Side-chain swaps in a minibinder against an Acinetobacter SEL1-like repeat protein

The binder covers a largely helical surface on a SEL1-like repeat protein from an unclassified Acinetobacter. Two helical stretches and a loop present aromatic and aliphatic side chains there, mixed with polar groups. The binder is a helical protein of 87 residues. All structures and binding effects described here are computed, and none has been measured.

Target sequence: MNKKTILALCLSAVFLMACSSKEQREFKSALKIAQSGDATAQMKVGDLYLSGTGTEQNIEQSVHWYKAAADQGTTVAFAWLMTQAYQGNSHADQVIRKMQQDGNIFLAHWVLDLAKKNS

Starting binder: MTKKEELMEALAPKIEKNVDNDFEIAVLVALFIYIAENGLDLSEEEAQEKKEEIKEKYEKEGRKEELRELIYEAYEKLIDEKLEAEQ

The two are predicted to dock like this:
Amino acid sequence: MNKKTILALCLSAVFLMACSSKEQREFKSALKIAQSGDATAQMKVGDLYLSGTGTEQNIEQSVHWYKAAADQGTTVAFAWLMTQAYQGNSHADQVIRKMQQDGNIFLAHWVLDLAKKNS
Amino acid sequence: MTKKEELMEALAPKIEKNVDNDFEIAVLVALFIYIAENGLDLSEEEAQEKKEEIKEKYEKEGRKEELRELIYEAYEKLIDEKLEAEQ
Repeated sequence: MNKKTILALCLSAVFLMACSSKEQREFKSALKIAQSGDATAQMKVGDLYLSGTGTEQNIEQSVHWYKAAADQGTTVAFAWLMTQAYQGNSHADQVIRKMQQDGNIFLAHWVLDLAKKNS
Repeated sequence: MTKKEELMEALAPKIEKNVDNDFEIAVLVALFIYIAENGLDLSEEEAQEKKEEIKEKYEKEGRKEELRELIYEAYEKLIDEKLEAEQ
């Protein structure tokens, strides 16, 4: 390997470490608050997993944390999950089906149909 | 009052909670789809304003009343089935 190739690899590693460190600290802080049961922090962690900010992108974890907020009765988290299901997210679809069975939303299909017609 | 009417009257507070909950979720889903389909980046205040606009539109169109009627009808069918099973 020549010196130019080695230098390019070193610069890339240093840059990634600097950006990741700040974002990783932000993610870990939000995760700690989310784990304590704070619904807003749970949605924040879900957003960070969705975007891959401070952590590797993980759609399943994003849905998991939004479900945790929805389980606490957060209507925004329900709406986010339904929107994800509308957009083809199979994990969100499974969660919404379970939540309807548990009585957390009574007429889920009517809700989605209305939103489609008037969006 | 008939037995069915007594049961429905007792369920009315729960039914109205279901109506309010599902209607709020419908407004929020419409908002999120609107944002996503138009590639918008709304501030919290702009999103709240759009949410109220959608809510007022749905109320003016009678959509909350439509939802209420559907939920009451669903509970009436459940009560009918329960009363028939008791005969």

Each trial applies a few swaps to the incumbent, the best design so far, and is judged against it. Swaps are always in the binder, and target residues are identified as such.

Trial 1. With L28A and A30V, both in helix 1, predicted affinity falls. L28 lies against target T75, V76 and A79, whereas alanine only grazes the last of these. V30 gains a contact with target N118, and binder I25 with target A79, but these probably do not repay the lost leucine packing. The starting design remains the incumbent.

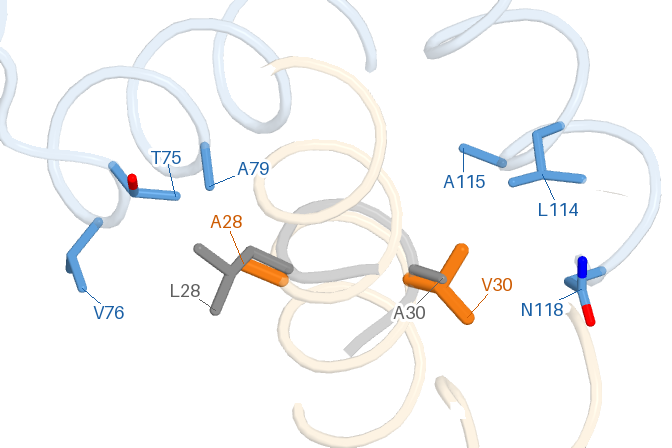
L28A and A30V near target T75, V76, A79 and N118, with old side chains gray, new ones orange and target residues blue. Throughout, dashed lines are the polar contacts of just the one model drawn; the text goes by what most predictions agree on, which may be fewer bonds.

Trial 2. N18F, A26K, E66S and I71F have a strongly negative predicted effect. In the incumbent, N18 and I71 touch target F106, A26 meets target V111, and E66 brushes target W110. The variant cannot be placed reliably, so its contacts are unknown. Forcing a long, charged lysine against a nonpolar valine is one plausible cause.

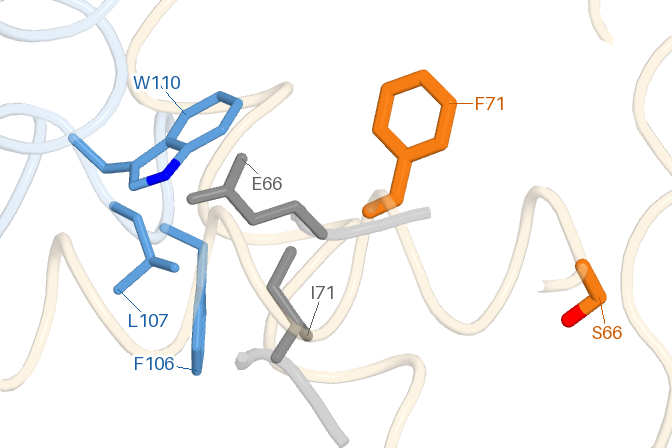
I71F and E66S, laid onto the earlier design's pose, beside target F106, L107 and W110.

Trial 3. Pairing A26E with L28K makes predicted affinity fall sharply. No dependable arrangement of the complex emerges, but the old contacts suggest a reason. A26 faces target V111 and L28 covers target V76 and A79, so both swaps bring a charge to hydrocarbon surface, where shedding its water would be costly.

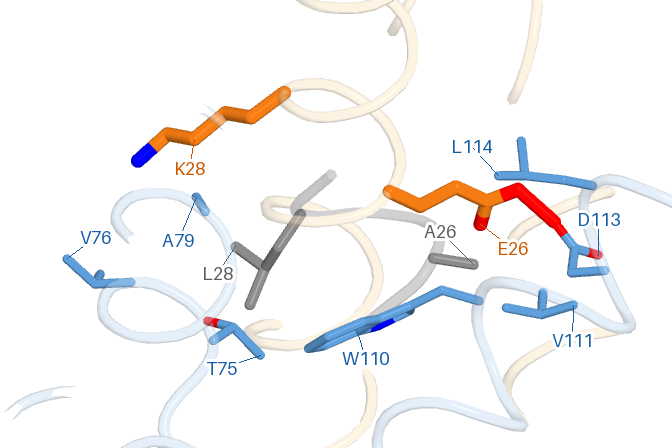
A26E and L28K with target T75, V76, A79, W110 and V111.

Trial 4. For E24L, F32A, E37A and L67D, the predicted effect is large and negative. F32 spans target V76, A79, W80 and T83, while L67 rests on target L107 and W110. E24 touches target T75, and E37 makes only glancing contacts. The variant's position is uncertain, leaving the lost ring and the new charge at 67 as suspects only.

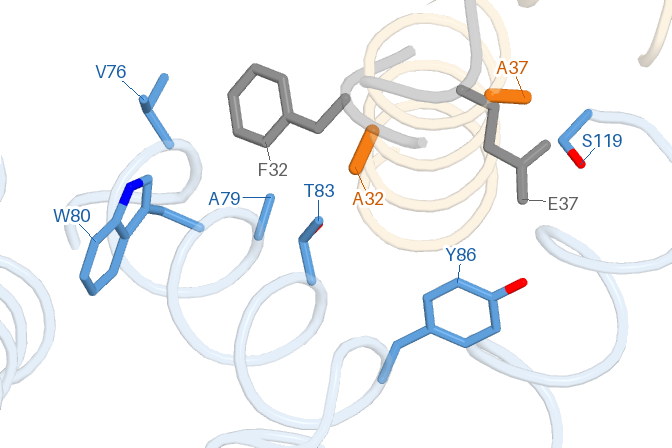
F32A and E37A, superimposed on the earlier design's pose, near target W80, T83, Y86 and S119.

Trial 5. D22V, I25H, A26S and F32L go in together, and predicted affinity falls steeply. D22 hydrogen-bonds to the backbone of target F106 and L107, which a valine side chain cannot do. Positions 25 and 26 become more polar opposite target F78, I105 and V111, and position 32 loses its ring. Without a trustworthy model of the complex, these explanations stay tentative.

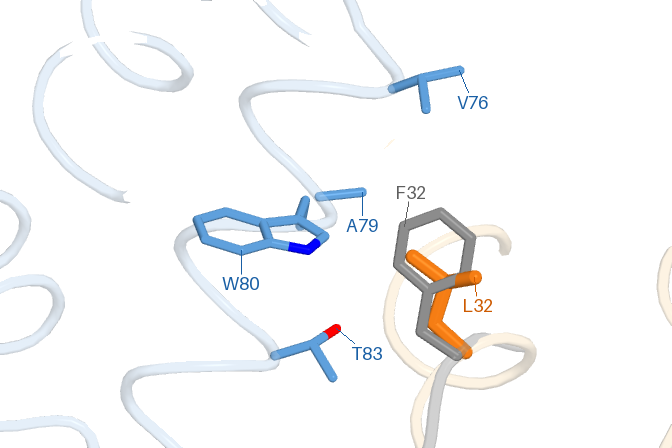
F32L beside target V76, A79, W80 and T83.

Trial 6. With N21Q and D22N, predicted affinity rises. Position 21 gives up a hydrogen bond to the backbone of target N104 and now just skims target T75. Position 22 keeps its hold on the loop backbone, bonding to target I105 and L107 instead of F106 and L107. Asparagine can donate as well as accept hydrogen bonds, which may suit this loop better than aspartate, although neither swap is tested alone. Both carry forward.

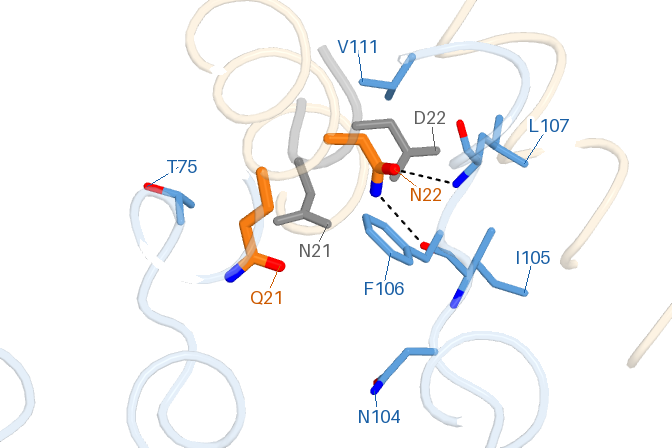
D22N and N21Q with target T75 and the target loop from N104 to L107.

Trial 7. R63K and L67A, in helix 3, have a positive predicted effect. R63 touches target W110 and L114 but sits near the like charge of target K117. Lysine keeps only the L114 contact and no longer makes that close approach. A67 still reaches target W110, and binder I25 gains target V111. Less repulsion or more room for the tryptophan could explain the gain, and the incumbent takes both swaps.

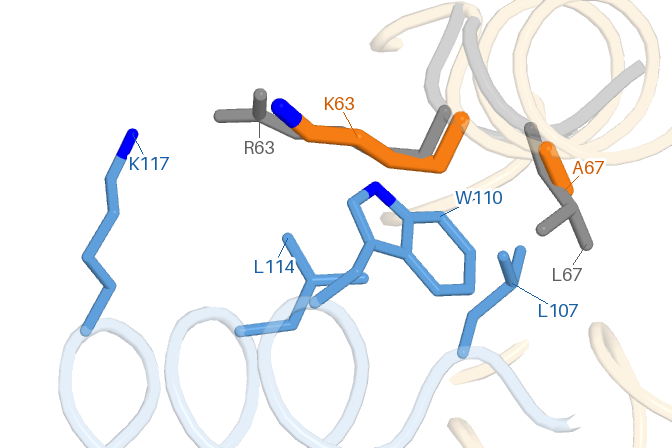
R63K and L67A near target L107, W110, L114 and K117.

Trial 8. Combining A36S, Y58H, I71Q and Y75A brings a large fall in predicted affinity. A36 scarcely reaches target Q87, but Y58, in helix 2, lies against target L114 and N118 and bonds to the former's backbone. I71 and Y75 both cover target I105. The variant has no reliable placement, perhaps because two separate patches are weakened at once.

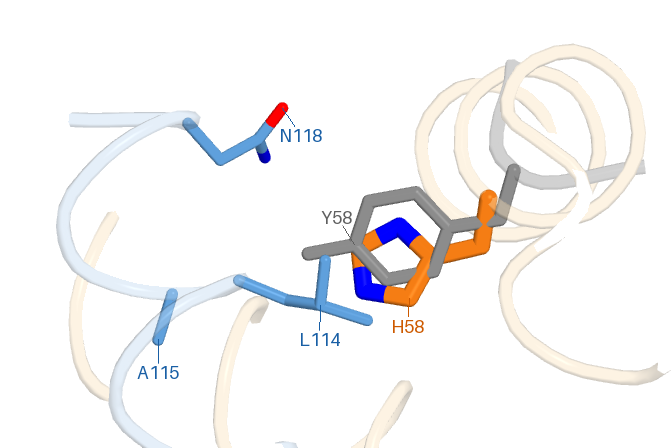
Y58H, laid onto the earlier design's pose, with target L114, A115 and N118.

Trial 9. After A26V and L70W, predicted affinity falls a long way. V26 adds target L114 to alanine's contacts with target W110 and V111, but W70 hardly meets target L107 and W110, where leucine sat snugly. Binder N22 also loses its bond to target L107. The extra bulk may be levering the surfaces apart.

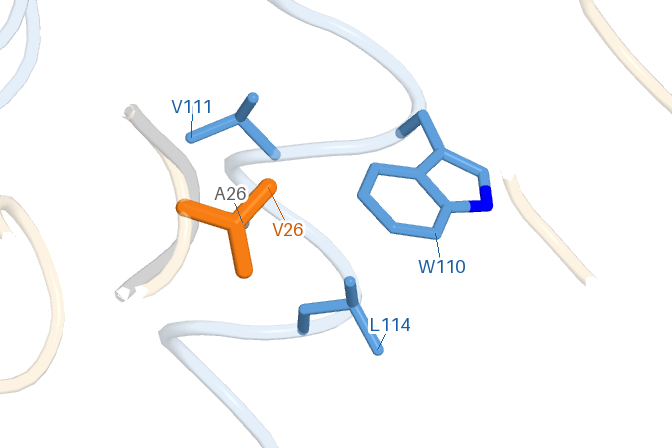
A26V facing target W110, V111 and L114.

Trial 10. The predicted effect of E66I with I71W is negative. Isoleucine still touches target W110 but cannot replace glutamate's hydrogen bond to it. W71 trades target I105 for F106, and binder N22 loses both its bonds to the loop backbone. Swaps in helix 3 thus appear able to disturb contacts made by helix 1.

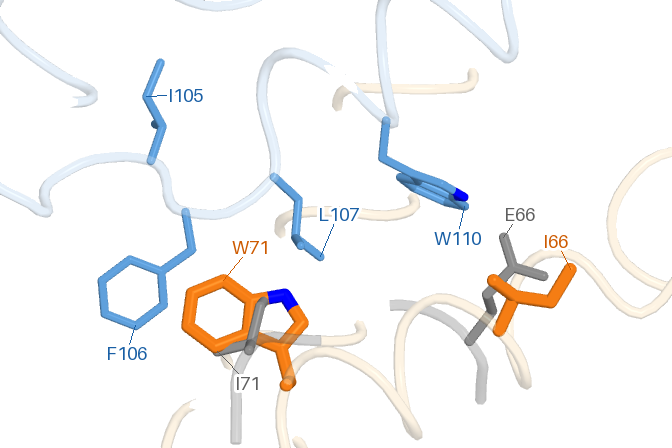
I71W and E66I beside target I105, F106, L107 and W110.

Trial 11. A26V and E66I are now paired, and predicted affinity falls. Both positions keep their packing partners, but the hydrogen bond to target W110 disappears, as do both loop bonds from binder N22. Binder A74, Y75 and L78 gain contact with target F106, apparently too little to compensate.

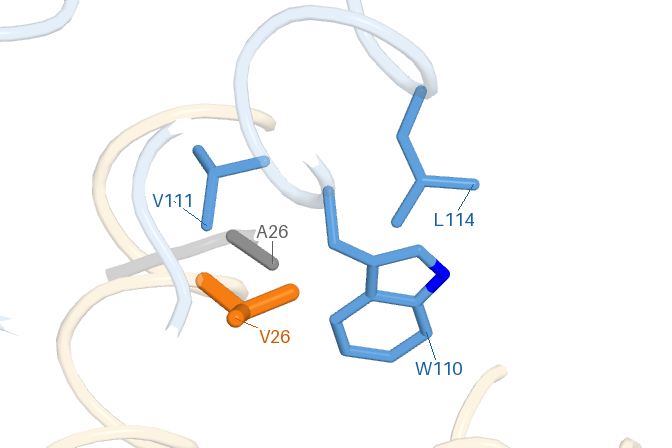
A26V with target W110, V111 and L114.

Trial 12. With I25L, E56K, K64Y and L70H, predicted affinity rises. I25 touches target F78, F106 and V111; leucine leaves F106 and extends to target T75, A79 and M82. H70 keeps leucine's partners, target L107 and W110, while positions 56 and 64 have no lasting target contact before or after. Leucine branches farther from the backbone than isoleucine and may fit better here, but its share is not isolated. All four swaps join the incumbent.

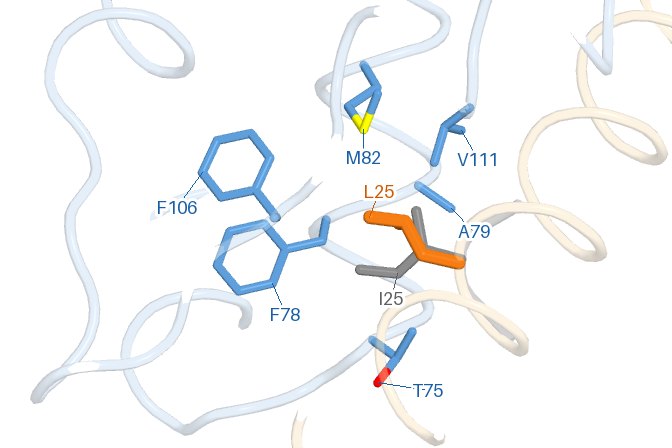
I25L among target T75, F78, A79, M82, F106 and V111.

Trial 13. N18E and A67I give a strongly negative predicted effect. N18 bonds to the backbone of target I105, whereas glutamate merely brushes target F106. I67 keeps target W110 and adds L114, yet binder N22 loses both its loop bonds. Again, added packing seems a poor exchange for a hold on the loop.

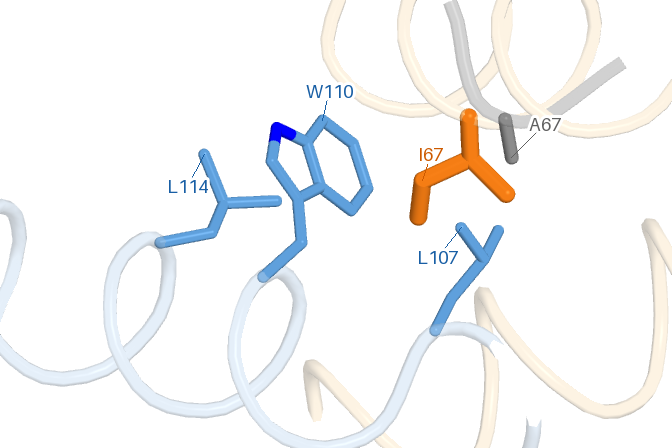
A67I near target L107, W110 and L114.

Trial 14. A26G and I33V trim two side chains in helix 1, and predicted affinity falls sharply. Glycine retains only a trace of alanine's contact with target W110, while V33 still meets target Y86. Hydrogen bonds from binder N22 to target I105 and from binder E37 to target S119 vanish. Glycine may both leave a gap and loosen the helix.

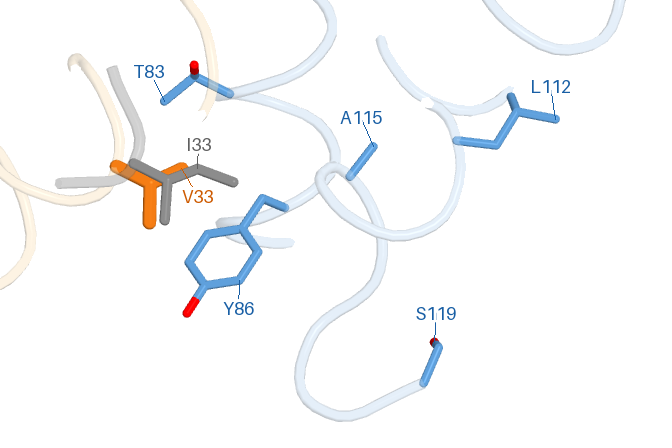
I33V with target T83, Y86, L112 and A115.

Trial 15. For L25Y with I71V, the fall in predicted affinity is large. Tyrosine reaches target F106 but gives up leucine's contacts with target A79 and V111, suggesting that the ring fits this space poorly. V71 keeps target L107 and adds I105, which binder L78 no longer touches. Either swap could contribute.

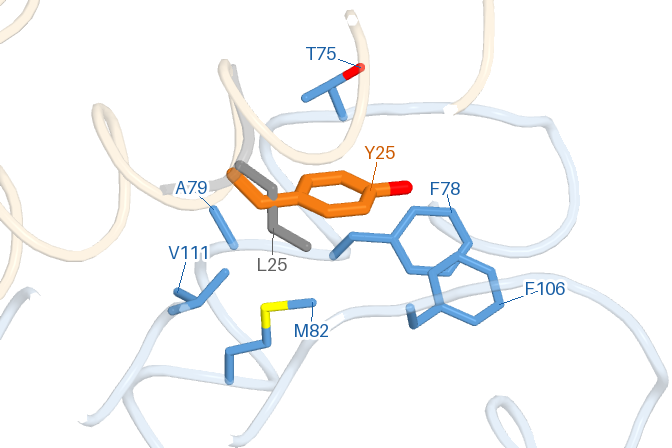
L25Y among target F78, A79, M82, F106 and V111.

Trial 16. I33Q and K63R have a negative predicted effect. Q33 keeps the contact with target Y86, adds target A115 and hydrogen-bonds to target Q87. Arginine, like lysine, rests on target L114. The contacts do not explain this result, and the incumbent stands.

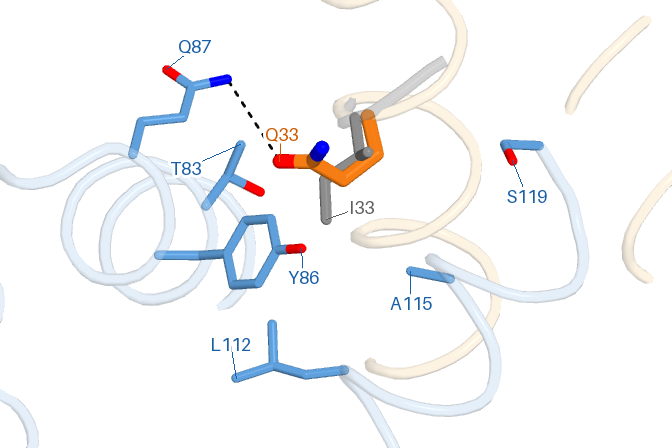
I33Q beside target Y86, Q87 and A115.

The best design is the one from trial 12, carrying N21Q, D22N, I25L, E56K, R63K, K64Y, L67A and L70H. Its interface is modelled with confidence, and its predicted affinity is far above that of the starting binder.

Final binder: MTKKEELMEALAPKIEKNVDQNFELAVLVALFIYIAENGLDLSEEEAQEKKEEIKKKYEKEGKYEEAREHIYEAYEKLIDEKLEAEQ

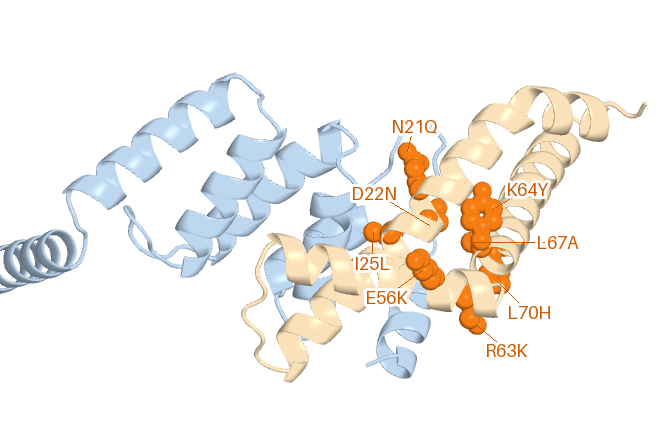
The whole final complex, with the target pale blue, the binder pale orange and side chains that differ from the start as orange spheres.

The predictions favor a nonpolar face on helix 1, with L25, L28, V29, F32 and I33 covering the target helix from T75 to Y86. At the target loop they favor neutral amides, N18 and N22, bonded to the backbone; every variant that loses an N22 bond fares worse. Binder I71, A74, Y75 and L78 cover that loop's nonpolar side chains.

Around target W110, the preferred arrangement has alanines at binder positions 26 and 67, H70 alongside, and a hydrogen bond from E66. Binder Y58 and K63 cover target L114. Because swaps always come in groups, these individual preferences are inferences. Taken together, the predictions argue against charges on the nonpolar face, anything larger or smaller than alanine at 26, bulky aromatics at 25, 70 or 71, shrinking L28 or F32, and extra packing gained at the expense of hydrogen bonds to the target loop.